# Side-chain swaps in a minibinder against a bacterial DUF1579 protein

The target is a bacterial DUF1579 domain-containing protein, and the sequence shown may be a single domain of it. The site is a surface of β-strands bordered by loops. All structures and binding effects described here come from computation, and none is a laboratory measurement.

Target sequence: MSADPDLADLKSDARFAKILEEVTRNQKPCANTTENRQFDFWLGEWRVVTTQGETPAGDSKIELILGDCVIQENWTSGGNVGYSGKSYNIYNAALKRWEQYWVDNAGGNIFFYGGLKDGVMDYWTDEIPQPDGKKLKRRLQFIKLSPDTVRQFSRGSNDDGKTWFVEYDFTYNRKK

Starting binder, 74 residues: SERRERIERALRELFPELSDEAVEQLVRILASDDDDDDEESQERKLEEAMSLLFAILRIRDPSKLEELREAVME

Computed backbone of the complex, before any changes:
């Protein structure tokens, strides 16, 4: 039976301690980076209602995955309709922006990009071709109302952002 | 009522994938008697219904929403 006393001696060396700190930081590159934590207010388990009428819309679980580098949304619609979707939210350090990729069980996907501005996570899409020949732009905002309440407000534009109509307006109420 | 039936018919025609439960819920919102005389109240009801339609279906066609608005406001 052998223990490696040479390893114990190496661990006490200040130069080796600096190497260990660098390795540890590289193993968790996202956990303590300020930009990666900007959207943490959305983490949790939520009961979601329409903002105006407080009508149940669904449930969502928002969690950190992949070493705290990704915020994953797990949406399930209410109303016994079987619709569900997921999104993956990342801070793209190379482009200095937030990005969201949404996918669902109807075969749809949406790509958003943007960032935190004035306390609001403000996402946009590029133009999305529509069947009627129009081109849709979407704007999706997440607004922290309190530690236990988040508003998700989605709008669309058919005229390149000159006028906007409401797509949906949800209030997330934290469970527990 | 004629309004309730008109709204239900529009929902089923515009969004045939809706369940009977979803249609009933949307009709209750859109055909509520509490605020029928007020244009601002009708706009709020329409916005709530649109929010539910996005929750249920991720509606991507604004022209269907405009057709629903016309059915509600008539």
């Amino acid at each position: 039976m052998s223990a490696d006393p040479d390893l114990a001696d190496l661990k006490s060396d200040a130069r080796f301690a600096k190497i260990l700190e660098e390795v540890t930081r590289n193993q968790k590159p996202c956990a303590n980076t300020t930009e990666n934590r900007q959207f943490d207010f959305w983490l949790g388990e939520w009961r979601v209602v329409t903002t105006q009428g407080e009508t149940p819309a669904g449930d969502s679980k928002i969690e950190l995955i992949l070493g705290d580098c990704v915020i994953q949304e797990n949406w399930t619609s209410g109303g016994n309709v079987g619709y569900s979707g997921k999104s993956y939210n990342i801070y793209n350090a190379a482009l200095k922006r937030w990005e969201q990729y949404w996918v669902d069980n109807a075969g749809g996907n949406i790509f958003f990009y943007g960032g935190l501005k004035d306390g609001v996570m403000d996402y946009w899409t590029d133009e999305i071709p529509q069947p009627d020949g129009k081109k849709l732009k979407r704007r999706l905002q997440f607004i922290k109302l309190s530690p236990d309440t988040v508003r998700q407000f989605s709008r669309g534009s058919n005229d390149d952002g000159k006028t906007w109509f409401v797509e949906y307006d949800f209030t997330y109420n934290r469970k527990k | 009522s004629e309004r309730r039936e008109r709204i239900e018919r529009a929902l089923r025609e515009l969004f045939p994938e809706l369940s009977d439960e979803a249609v009933e819920q949307l009709v209750r919102i859109l055909a509520s008697d509490d605020d029928d005389d007020d244009e601002e109240s009708q706009e709020r009801k329409l916005e709530e219904a649109m929010s539910l339609l996005f929750a249920i279906l991720r509606i991507r066609d604004p022209s269907k929403l405009e057709e629903l608005r016309e059915a509600v406001m008539e």

The target's strands present Thr50, Ala57, Trp75, Ser77 and the run from Phe165 to Phe170, while its loops supply Gln52, Thr55, Val81 and Tyr83. The binder lays helix 3 across this surface. Each candidate is made from, and compared with, the current lead, which is initially the starting design.

## Helix 3 across the strands

The first candidate is Ser51Leu/Phe54Asn. Binder Ser51 rests on target Tyr168 and Phe170 and hydrogen-bonds to the Asp169 backbone, while binder Phe54 also leans on Tyr168. The modelled interface after these swaps is plausibly less stable, and the lead stands. No reliable bound arrangement emerges. Losing either the hydroxyl or the aromatic ring could be responsible.

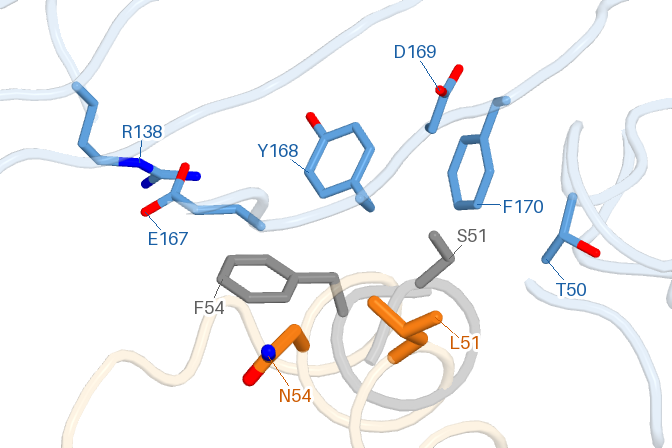
Ser51Leu/Phe54Asn near target Tyr168, Asp169 and Phe170, with old side chains gray, new ones orange and target residues blue. Each close-up shows one of several predicted models, with close polar atoms joined by dashes; the text goes by what most predictions agree on, which may be fewer bonds.

Arg44Pro/Phe54Leu replaces the binder's arginine against target Gln52 and its ring against Tyr168. Where these swaps are made, predicted affinity slips, and neither is kept. The binder's placement is again uncertain. Proline may disrupt helix 3, and leucine may be a poor substitute for a flat ring, but the effects cannot be separated.

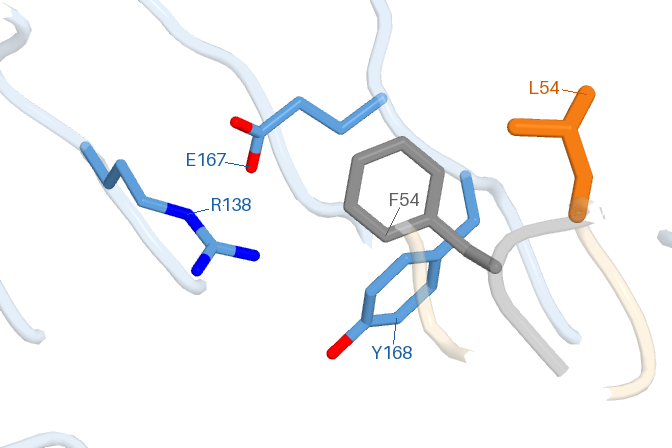
Phe54Leu beside target Arg138, Glu167 and Tyr168.

Ala55Leu enlarges a binder residue that contacts target Ala57 and Phe170 and bonds through its backbone to Ser77. Put simply, the binder is expected to stick about as before, so alanine stays. Leucine keeps the packing but loses the hydrogen bond. Elsewhere, binder Leu65 reaches target Phe165 and binder Glu47 approaches the like-charged Asp169, so gains and losses may cancel.

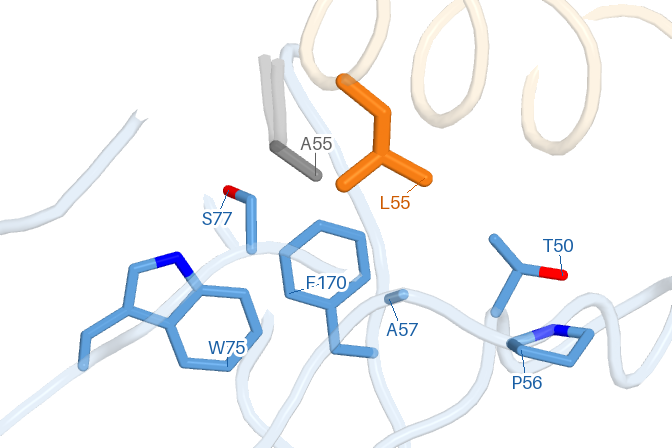
Ala55Leu among target Ala57, Trp75, Ser77 and Phe170.

Leu57Phe alters a helix 3 residue with no consistent target contact. The computed interface is plausibly more stable, and this candidate becomes the current lead. The new ring only grazes target Tyr83, while binder Pro62 now meets target Gln130. A small adjustment in how the binder sits may matter more than the ring's own contact.

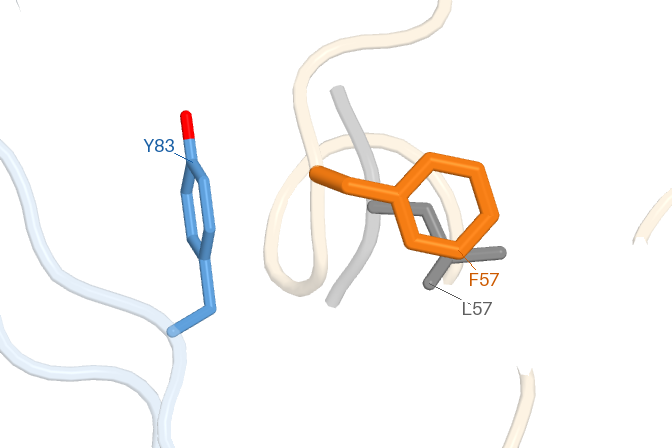
Leu57Phe next to target Tyr83.

Glu48Tyr replaces a binder glutamate that hydrogen-bonds to target Thr50, Thr55 and the Gly53 backbone. Predicted affinity falls steeply, and the swap is dropped. No dependable complex is obtained. Tyrosine's long, rigid side chain probably cannot place a polar group where these partners need it.

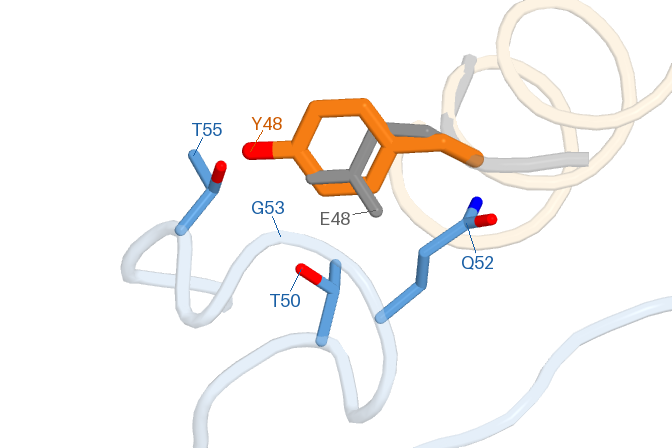
Glu48Tyr, overlaid on the earlier design's pose, with target Thr50, Gln52, Gly53 and Thr55.

## The loop after helix 3 and the Glu167 strand

Arg58Gly removes a binder loop side chain that lies against target Tyr83 and Trp102. The binder is predicted to stick more tightly, and the candidate takes over as lead. Glycine merely brushes Tyr83, so added contact is not the explanation. It may ease the turn out of helix 3, or help by removing a positive charge that lay near target Arg138 in the starting design.

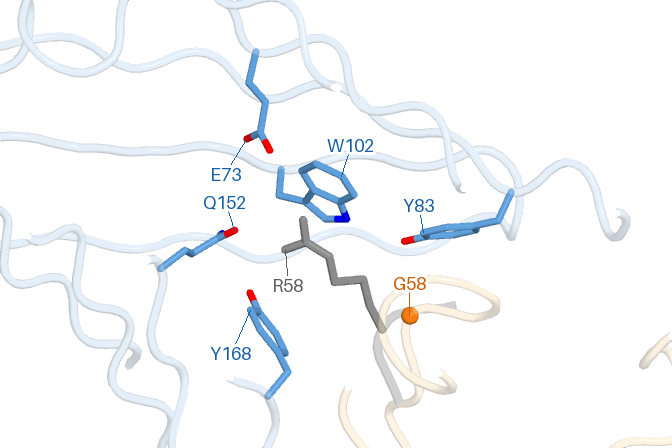
Arg58Gly near target Tyr83, Trp102 and Tyr168.

Met50Gln changes a binder residue in only glancing contact with target Val166 and Glu167. The modelled interface is plausibly as stable as before, and methionine is retained. Glutamine hydrogen-bonds to the Val166 backbone, but such a bond may do little more than replace one to water.

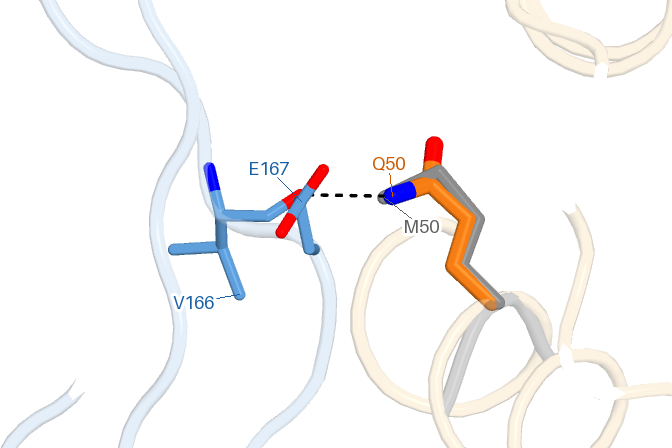
Met50Gln alongside target Val166 and Glu167.

Phe54Ile exchanges the binder ring resting on target Glu167 and Tyr168 for a branched aliphatic group. Computed affinity drops sharply, and the lead is unchanged. Isoleucine touches the same residues, while binder Ser51 gains target Phe170 and binder Arg44 loses its backbone bond to Gln52. The ring's broad face probably fits in a way isoleucine cannot, which is consistent with both earlier candidates that lack it.

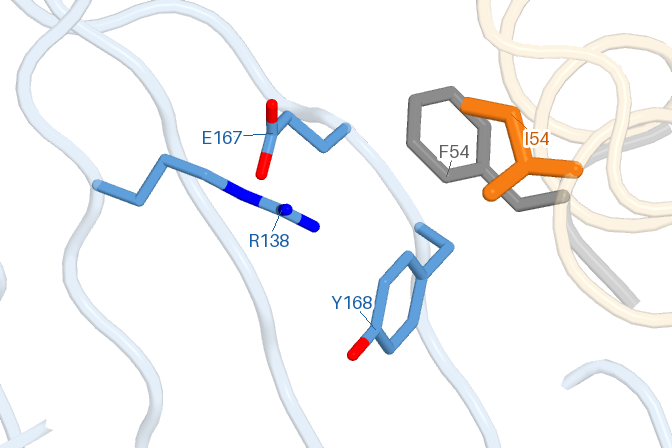
Phe54Ile against target Arg138, Glu167 and Tyr168.

## The rim of the interface

Ser19Asp falls in the binder loop before helix 2, where serine has no lasting contact with the target. The swap is expected to make the binder stick more tightly, and it joins the current lead. Aspartate settles against target Asn80. Its carboxylate plausibly suits that amide and extends the interface onto a target loop.

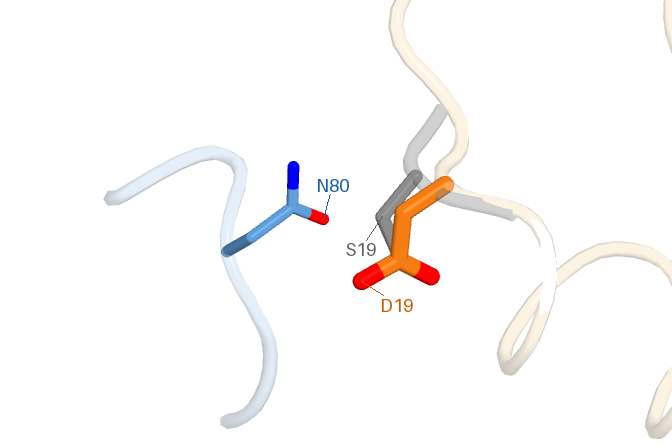
Ser19Asp beside target Asn80.

Pro62Tyr/Ala71Val alters helix 4, where binder Pro62 skims target Gln130 and Ala71 makes no regular contact. The predicted interface is plausibly more stable, and both swaps are carried forward. Tyr62 packs against target Leu136, Phe165 and Glu167 and hydrogen-bonds to Glu167, while Val71 stays off the target. A ring with a hydroxyl suits this mixed nonpolar and acidic patch, although neither swap is tested alone.

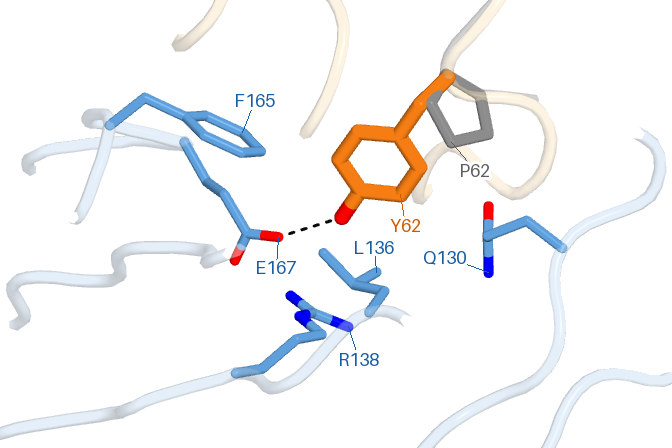
Pro62Tyr with target Gln130, Leu136, Phe165 and Glu167.

Asp61Gln changes the binder loop residue just before helix 4, which has no persistent target contact. Modelled affinity slips, so aspartate remains. Glutamine does not engage the target either, leaving the result unexplained by contacts. Aspartate often caps the start of a helix, and it may support helix 4 in this way.

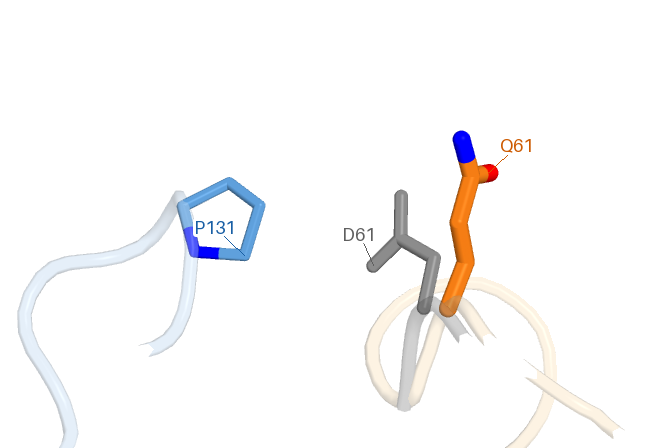
Asp61Gln near target Pro131.

## Helix 3 between the Gln52 and Asn80 loops

Arg44Lys/Glu48Thr changes neighbours on one face of helix 3. Binder Arg44 touches target Gln52 and bonds to it through the backbone, while Glu48 bonds to Thr50, Thr55 and Gly53. The binder is predicted to stick far less tightly, and the pair is discarded. Lys44 keeps only the packing, and Thr48 touches Thr50 and bonds to the Gln52 backbone in place of glutamate's partners. Contacts shift farther along too, with binder Ile56 moving from target Val81 to Ala57. Threonine is probably too short to bridge the target's hydroxyls, though lysine may share the cost.

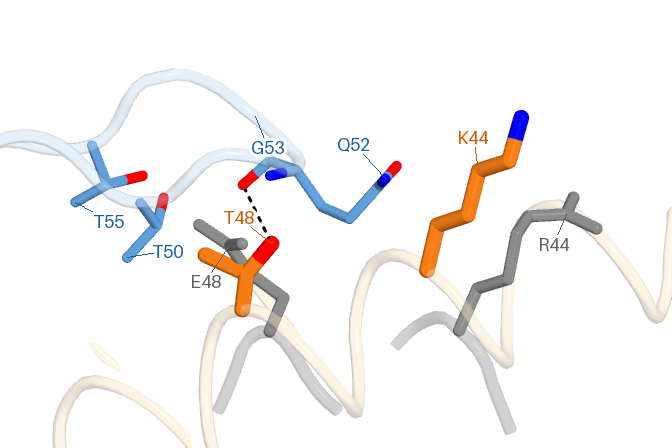
Arg44Lys/Glu48Thr facing target Thr50, Gln52, Gly53 and Thr55.

Ile56Gly deletes the binder side chain that contacts target Val81. The computed interface is plausibly as stable as before, and isoleucine stays. Gly56 bonds through its backbone to target Ser77, and binder Glu21 gains a bond to Asn80, while the bonds from binder Arg44 to Gln52 and from Glu48 to Gly53 disappear. The helix seems to resettle with little net change.

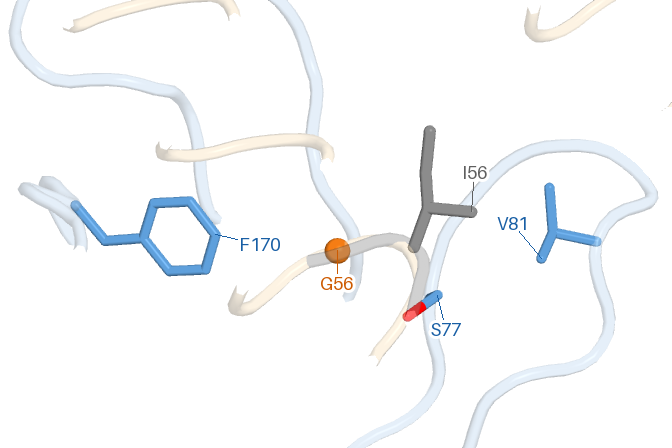
Ile56Gly near target Ser77, Val81 and Phe170.

Ala55Val adds branching to the binder residue that sits on target Ala57 and Phe170 and bonds to Ser77. Predicted affinity declines markedly, and the swap is set aside. Valine keeps Ser77 and Phe170 and reaches Trp75 and Tyr168, but binder Arg44 loses its bond to Gln52 and Ile56 leaves Val81. Since the larger leucine is tolerated in the starting design, size alone is an unlikely cause. Branching next to the backbone may crowd the target or strain the helix.

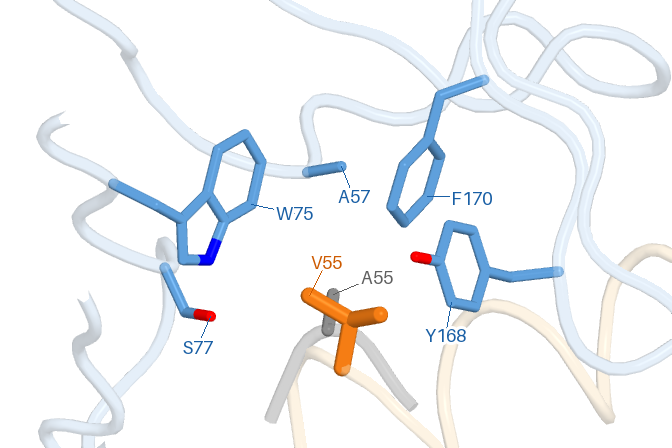
Ala55Val among target Ala57, Trp75, Ser77, Tyr168 and Phe170.

Ala22Asp/Ala55Gly combines a swap at binder Ala22, which has no stable target contact, with removal of the methyl group facing target Ala57 and Phe170. Together they are expected to make the binder stick more tightly, and the candidate becomes the current lead. Asp22 bonds to the backbone of target Asn80, and binder Glu21 also bonds to that residue. Gly55 lightly touches Trp75, Ser77, Tyr83, Tyr168 and Phe170, while binder Phe54 gains target Arg138. The gain could reflect a firmer hold on Asn80, closer seating of helix 3, or both.

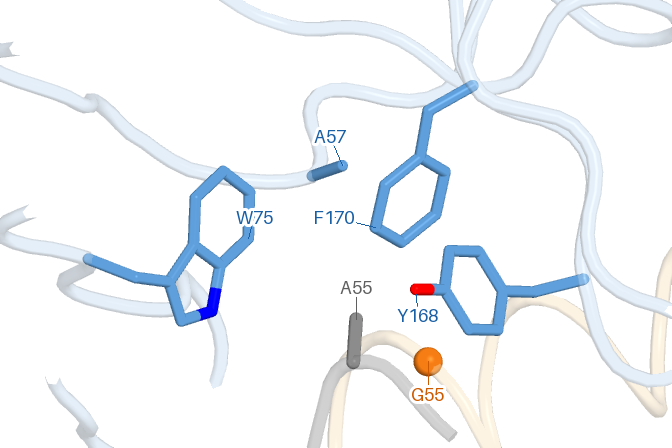
Ala55Gly over target Ala57, Trp75, Tyr168 and Phe170.

## The Phe165 and Thr50 flanks

Glu66Tyr places a ring at a helix 4 position that does not steadily touch the target. The modelled interface is plausibly about as stable as before, so the lead holds. Tyrosine packs against target Phe165 and bonds to Asn158, but binder Asp22 loses its bond to Asn80 and Ile56 leaves Gly78. A gain at one edge may be paid for at the other.

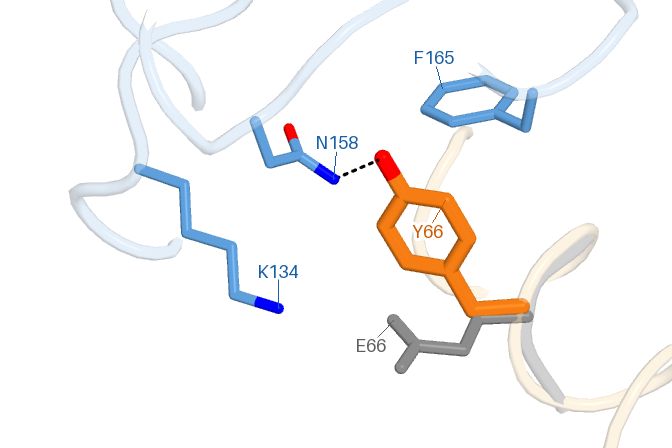
Glu66Tyr beside target Asn158 and Phe165.

Glu48His replaces the binder carboxylate bonded to target Thr50, Thr55 and the Gly53 backbone. Predicted affinity is essentially preserved, and glutamate is kept. Histidine still bonds to both threonines and adds the Gln52 backbone, while binder Arg44 loses its bond there. Set beside tyrosine and threonine, this suggests that reach and hydrogen-bond geometry matter more than negative charge.

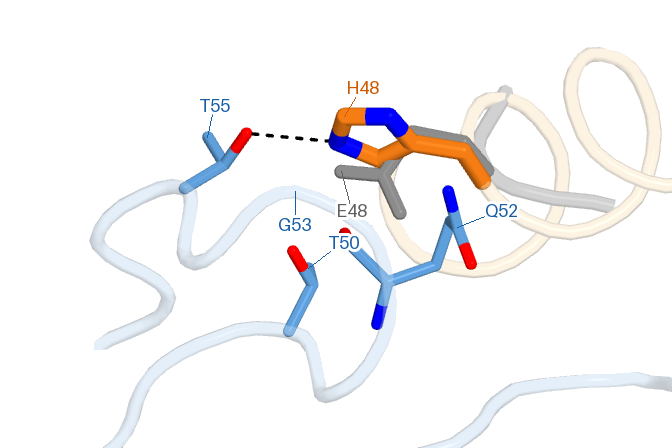
Glu48His with target Thr50, Gln52, Gly53 and Thr55.

## The complete interface

The best design carries Ser19Asp/Ala22Asp/Ala55Gly/Leu57Phe/Arg58Gly/Pro62Tyr/Ala71Val. Its predicted binding is far better than that of the starting design, and its interface is modelled with confidence.

Final binder: SERRERIERALRELFPELDDEDVEQLVRILASDDDDDDEESQERKLEEAMSLLFGIFGIRDYSKLEELREVVME

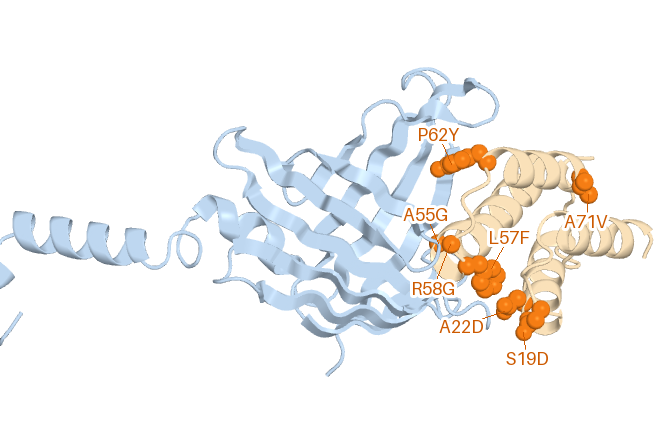
The whole final complex, with the target pale blue, the binder pale orange and side chains that differ from the start as orange spheres.

The predictions favor a central helix anchored at binder positions 48 and 54. Position 48 calls for a polar side chain, glutamate or histidine, that bonds to both target Thr50 and Thr55. Position 54 favors phenylalanine, which lies against target Arg138, Glu167 and Tyr168. Between them, binder Ser51 bonds to the Asp169 backbone, though it is never varied alone.

Farther along the binder, the predictions favor phenylalanine at 57, which ends up against target Val81, and glycine at 58. They also favor aspartate at 19, by target Asn80. Asp22, Gly55 and Tyr62 belong to favorable pairs of swaps, with Tyr62 covering target Leu136 and Phe165 and bonding to Glu167.

The substitutions to avoid, on these predictions, are tyrosine at 48, isoleucine at 54, valine at 55 and glutamine at 61. Threonine at 48, leucine at 51, asparagine or leucine at 54, and proline or lysine at 44 are suspect, but appear only in pairs. New hydrogen bonds from positions 50 and 66 bring no clear predicted benefit.